Edits to a helical minibinder against a Prevotella DUF3256 family protein

Target, a DUF3256 family protein from an unclassified Prevotella: MKKLICFVALAFMMTININAQRKMAALFKEMPDSILSVLTKNNRLDMIDFMDAKMKAQVTNLLEGKSEMTMLSDDSLKIKMSDVMSIKMMVVDAKEEYDSCKQVVCMISTYTIPSTGDYESIVNYYSVKWHPLENPNLVVPLAPVPTSFKHDEKVMSTKPVY

Starting binder, 71 residues: SRFLRRLARILDFAQKNGASLEEAQSIVQAFIAQVATDEDDEDDLGDFDPDTRELFAEVVADVADQWSRSS

In silico complex, binder last:
Amino acid sequence: MKKLICFVALAFMMTININAQRKMAALFKEMPDSILSVLTKNNRLDMIDFMDAKMKAQVTNLLEGKSEMTMLSDDSLKIKMSDVMSIKMMVVDAKEEYDSCKQVVCMISTYTIPSTGDYESIVNYYSVKWHPLENPNLVVPLAPVPTSFKHDEKVMSTKPVY
Amino acid sequence: SRFLRRLARILDFAQKNGASLEEAQSIVQAFIAQVATDEDDEDDLGDFDPDTRELFAEVVADVADQWSRSS
């Protein structure tokens, strides 16, 4: 019985994931500045170029601080915006279309207290055209994001690898 | 407003977990910079106790002033 449930869930996700996947890098290049207003378009293009060249993807942001893209894959990215803030973006599958696409972008903004390591996260969703979405109908529901757990590094948004 | 609710959530998090004033200011600066395009709408600060509301108002005013001068 448990094996049947796992198989059905896996087969469903595989079917949805094979359809028109949007690439995270292309979406990030097209993103309006207003969504991460501390980074210029040139900052974002440089980060992608540095990651592609396997170099440290660090830029000087509009507040004269250093921001660094630390991960870029086909469907996700991570940026350390500052010592107190980082973001993760993921392209995830939806059950219905938003701007003519069954994929949406999930952006997790994480704020950390450096002295204690405690953190708090805020989640935003966007269509592939970067229109804000409220509670989109996801194929894999987002796990609850913990508010202040030092040890809860295992809670992830839509990828169940913990 | 959604902005004020999220700001209050971030400040409450920082206060409850022992952030220094400097750390709280840095976190609020990062939050406002992340969402600073337009702001404001109506105010939910009435749901907080007077001391917490006063702290929010002071931190928001200081950060908004710094942001407007740097942009």

The site centred on target strands bearing hydrophobic M85, Y111, I113 and I122 alongside polar D118, E120 and N124, with nearby loops and a helical stretch at S34 and I35. The binder engaged it mainly through helices 1 and 2. All structures and binding outcomes described here came from computational prediction, and none was measured. Each design was made from, and compared with, the best so far, called the reference.

Design 1 combined R2N and R6I in helix 1 with A33F in helix 2. Both arginines had hydrogen-bonded to target N124, R6 also engaged target I122 and V123, and the A33 backbone bonded to target S37. Predicted affinity fell sharply. F33 gained target V38 and L63, but N2 and I6 held no steady contact and the binder shifted, suggesting that the added packing could not replace the polar anchors.

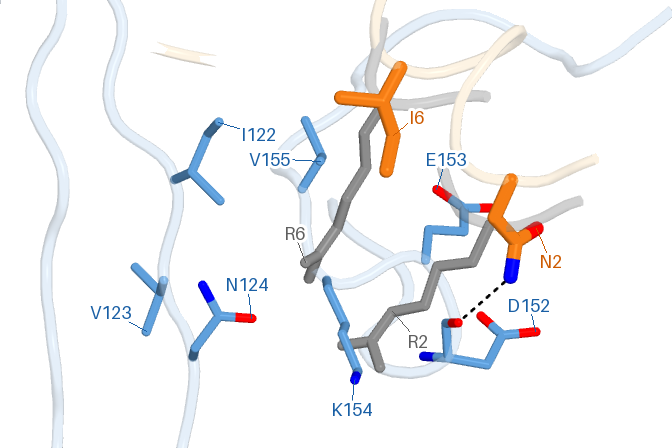
R6I and R2N near target I122, V123 and N124, with old side chains gray, new ones orange and target residues blue. Throughout, dashed lines are the polar contacts of just the one model drawn; the text goes by what most predictions agree on, which may be fewer bonds.

Design 2 introduced A14L and K16R in helix 1 and D38Q in the loop after helix 2. A14 had grazed target I113; the others had no steady partner. It ranked higher and became the reference. In a shifted pose, L14 packed against target I113, R16 lay against target F149, and Q38 brushed target N124. Fuller hydrophobic packing may have helped, although no edit was tested alone.

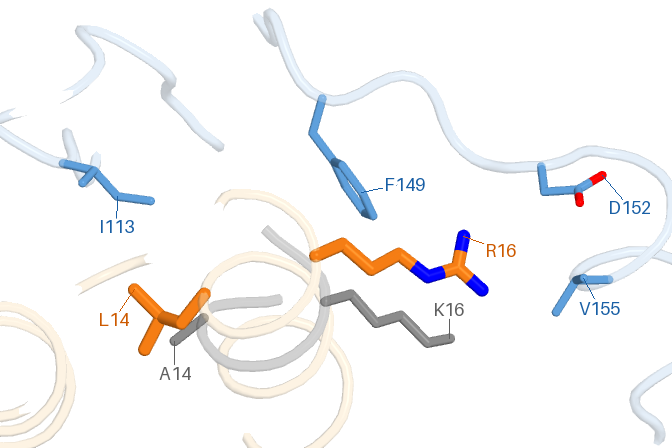
K16R and A14L with target I113 and F149.

Design 3 carried F13A, N17G and F48L. In helix 1, F13 had covered target I113, D118, Y119, E120 and F149, and N17 had touched target D118; F48, in a loop, had no steady partner. This was a far poorer predicted binder. It could not be placed reliably, leaving open whether lost contacts or a disturbed fold was responsible.

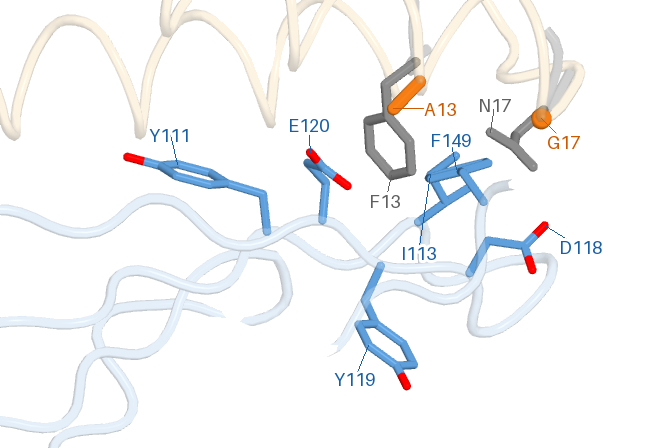
F13A and N17G with target I113, D118, Y119, E120 and F149.

Design 4 made L7R in helix 1, F48L again, and R53K in helix 3, all at positions without steady target contact. It ranked much lower, with no dependable binding mode. The contacts did not explain this; L7 or F48 may have supported the binder's own core.

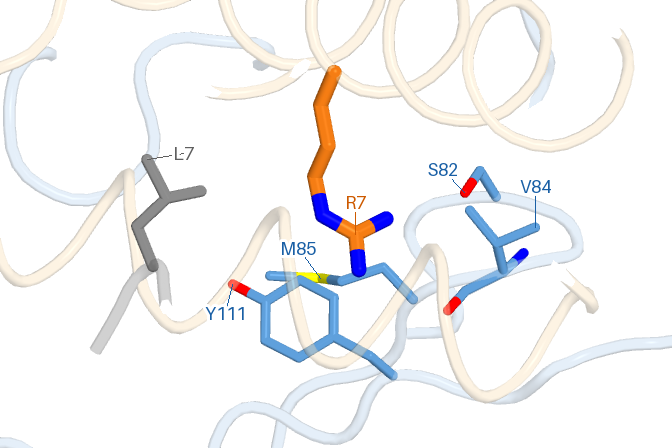
L7R near target V84, M85 and Y111, with the variant laid onto the earlier pose.

Design 5 placed aromatics through R9Y, I27W and T37F. In helix 1, R9 had formed a salt bridge with target E120 and bonded to the target S121 backbone. In helix 2, I27 had nestled against target V84, Y111 and I113, and T37 against target S34. The edits were predicted to impair binding severely, and the placement was uncertain. Tyrosine cannot supply the charge pair, and tryptophan may have been too bulky.

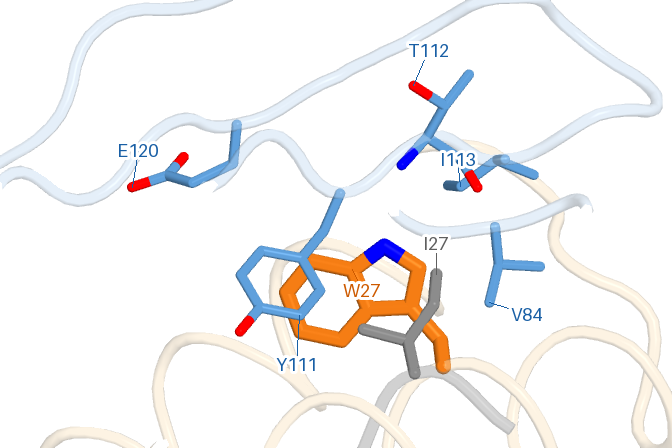
I27W with target V84, Y111 and I113.

Design 6 paired R9Y with F13M and N17L, changing the helix 1 residues that faced target E120, F149 and D118. Predicted affinity was far lower, and no trustworthy complex emerged. Losing the salt bridge was again a plausible cause, though not an isolated one.

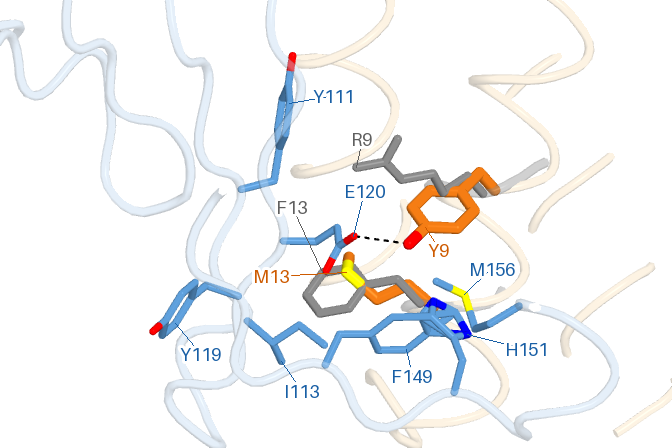
F13M and R9Y with target I113, E120 and F149.

Design 7 comprised L14Q, I27M and A36E. L14 and I27 had shared target I113, while A36 in helix 2 had no steady partner. The design ranked far below the reference and lacked a reliable pose. Polar glutamine and flexible methionine probably suited this hydrophobic patch less well than the branched aliphatic residues.

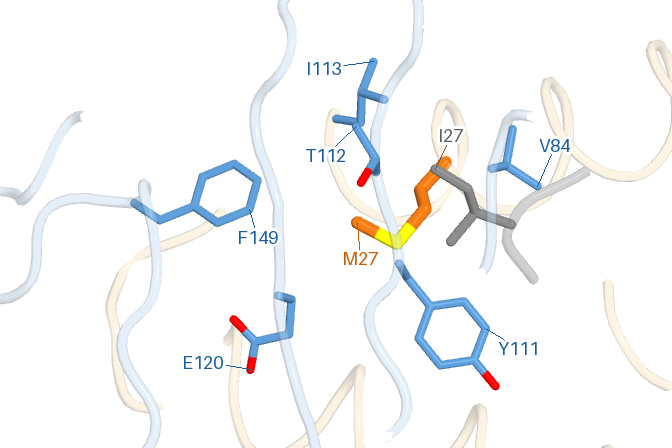
I27M with target V84, Y111 and I113.

Design 8 brought R6F, A30M and A33T. R6 had engaged target I122, V123 and N124, A30 had rested on target M85 and Y111, and the A33 backbone had bonded to target S37. Predicted affinity dropped steeply. M30 and T33 added contact with target V38, whereas F6 kept only target I122. As in design 1, extra packing apparently failed to offset the missing hydrogen bonds.

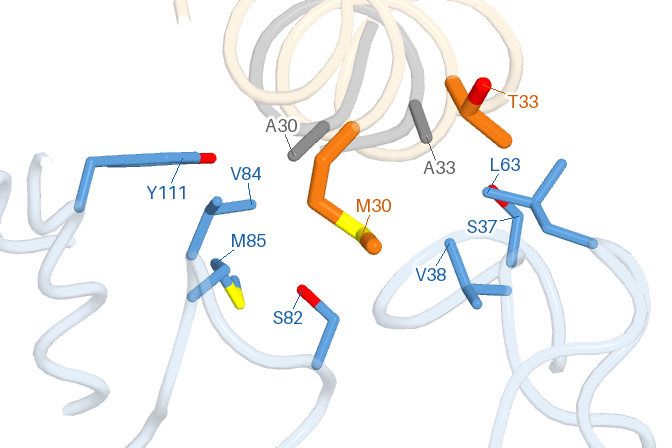
A30M and A33T with target S37, V38, M85 and Y111.

Design 9 substituted D12A, F13A and D40A. D12 in helix 1 had skimmed target F149, D40 in a loop had skimmed target P132, and F13 had spanned the patch around target D118 and E120. The result was a much poorer predicted binder. The pose moved: A13 retained only target F149, which binder L14 and N17 now also met, and binder R9 lost its bond to target S121. Helix 1 seemed to have slipped away from the strand.

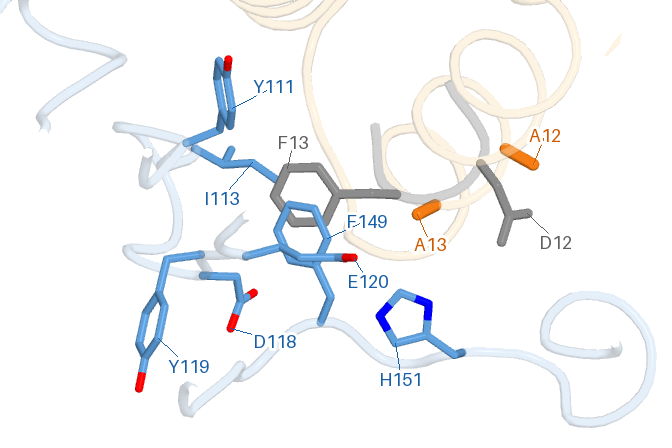
F13A and D12A with target D118, E120 and F149.

Design 10 contained R9F, Q34F and D40W. R9 had paired with target E120, Q34 in helix 2 had bonded to the target I35 backbone and packed against target M85, and D40 had lightly touched target P132. It ranked far lower, without a convincing placement. Phenylalanine can reproduce neither polar interaction, which may account for the loss.

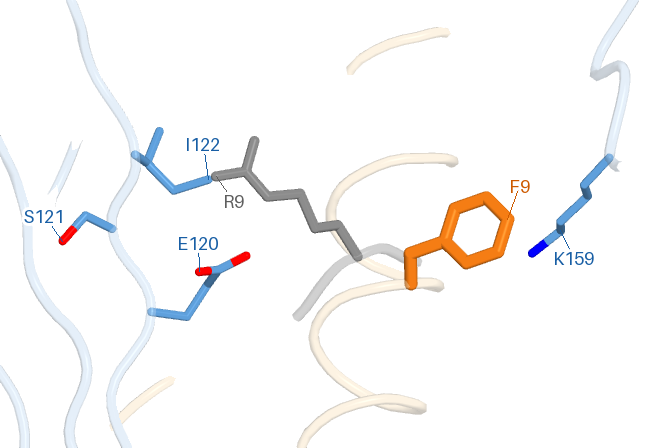
R9F near target E120 and S121, with the variant laid onto the earlier pose.

Design 11 tested F13L, L14I and E23L. F13 and L14 had both contacted target I113, and E23 in helix 2 had touched target P114 and hydrogen-bonded to target S115. Binding was predicted to be greatly impaired, and the pose was unresolved. Leucine at 23 could not form those bonds, and beta-branched isoleucine may have suited helix 1 poorly.

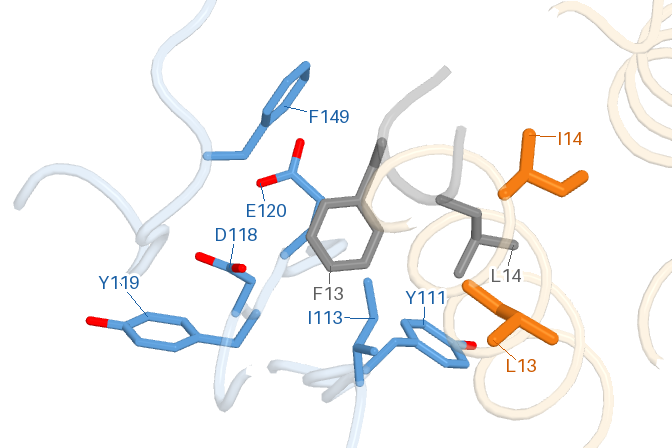
F13L and L14I near target I113 and F149, with the variant laid onto the earlier pose.

Design 12 joined F13V with F31Y and Q34H in helix 2. F13 had covered the patch around target E120, F31 had lain against target Y111, and Q34 had engaged target I35 and M85. Predicted affinity fell a long way, with no credible complex. A buried hydroxyl at 31 or altered hydrogen-bond geometry at 34 might have contributed.

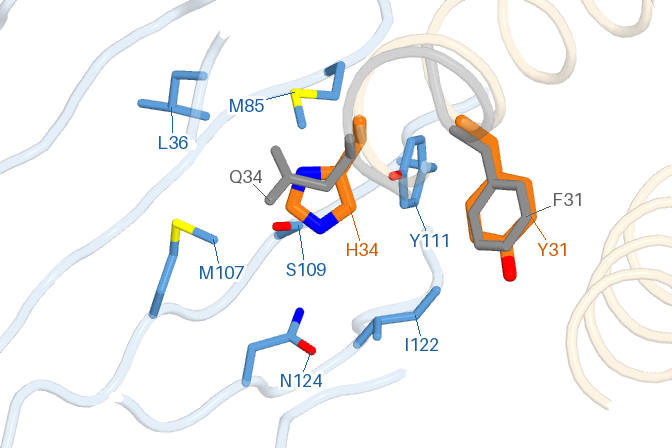
Q34H and F31Y with target M85, Y111 and I122.

Design 13 consisted of L4R, R16K and T37I. L4 in helix 1 had no steady partner, R16 had touched target F149, and T37 target S34. Predicted affinity was essentially unchanged, and the reference was kept. None of the new residues made steady contact, so these peripheral interactions appeared dispensable, hinting that the gain in design 2 owed little to R16.

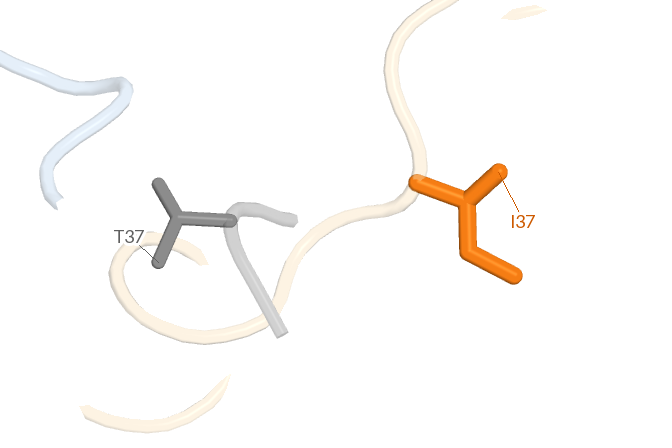
T37I, with the old binder laid onto the new pose and no target residue close enough to draw.

Design 14 combined F13A and N17G with V35E. F13 had covered target I113, D118 to E120 and F149, N17 had touched target D118, and V35 in helix 2 had no steady partner. Predicted affinity rose, making this the reference. A13 packed against target E120 and F149, G17 made only glancing contacts, E35 hydrogen-bonded to target N124, and binder Q38 gained a bond to the target I35 backbone. Design 3 had differed only in carrying F48L instead of V35E, so the new polar bonds, the retention of F48, or both probably explained the contrast.

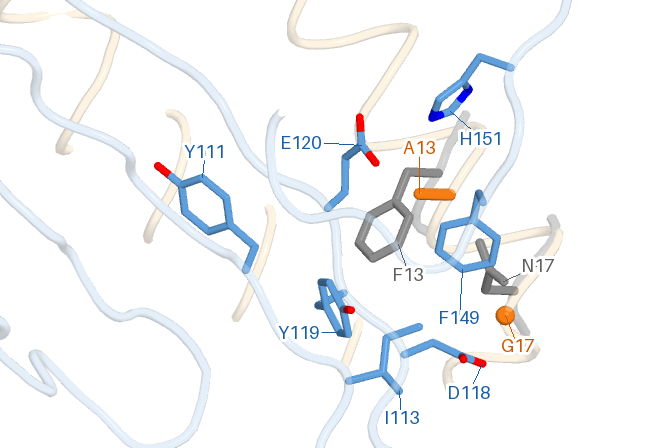
F13A and N17G with target I113, D118, E120 and F149.

Design 15 applied L4M, R6T and A19N. L4 had no steady partner, R6 had bonded to target V123 and N124, and A19, in the loop after helix 1, had touched target I113. It ranked much lower and could not be positioned with confidence. Threonine was probably too short to replace arginine, and asparagine may have been too polar beside target I113.

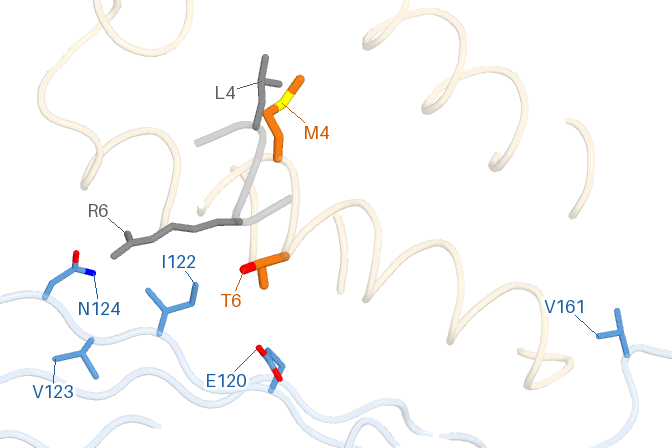
R6T and L4M with target I122, V123 and N124.

Design 16 made A13E, R16Q and Q34N. A13 had touched target E120 and F149, R16 target F149 and the target K150 backbone, and Q34 target I35 and M85. It was a far poorer predicted binder, with an uncertain pose. E13 may have been repelled by target E120, and the shorter N34 may have missed the target I35 backbone.

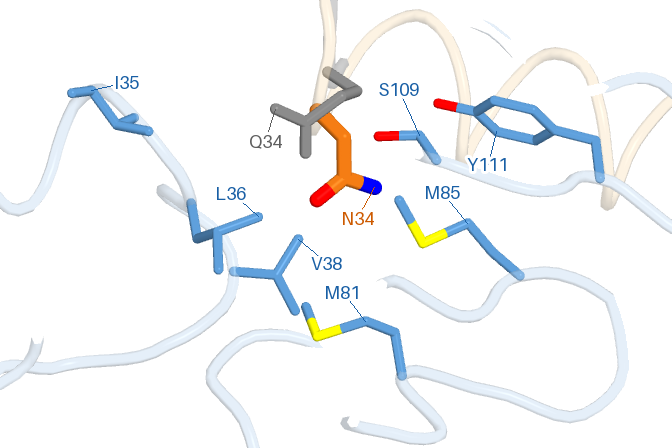
Q34N with target I35 and M85.

Design 14 was the best overall and ranked higher than the start, with a confidently predicted interface. It carried F13A, A14L, K16R, N17G, V35E and D38Q.

Final binder: SRFLRRLARILDALQRGGASLEEAQSIVQAFIAQEATQEDDEDDLGDFDPDTRELFAEVVADVADQWSRSS

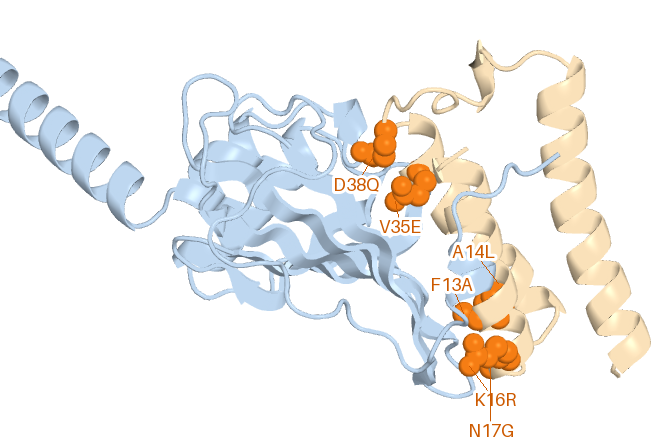
The whole final complex, with the target pale blue, the binder pale orange and side chains differing from the start as orange spheres.

Although edits always came in groups, the predictions favored a hydrophobic centre ringed by hydrogen bonds. Binder I10, L14, A19, I27, A30 and F31 supplied nonpolar packing over target V84, Y111, I113 and I122. Around them, long polar side chains were preferred: binder R6 for target V123 and N124, R9 for target E120 and S121, E23 for target S115, Q34 and Q38 for the target I35 backbone, and E35 for target N124. Position 13 accepted phenylalanine, or alanine alongside G17 and E35, while positions 4, 16 and 37 tolerated some change. The predictions argued against replacing binder R6, R9 or Q34 with aromatic or shorter residues, disturbing L14 or I27, placing an acid at 13, or assuming that residues without target contacts, such as F48, were free to vary.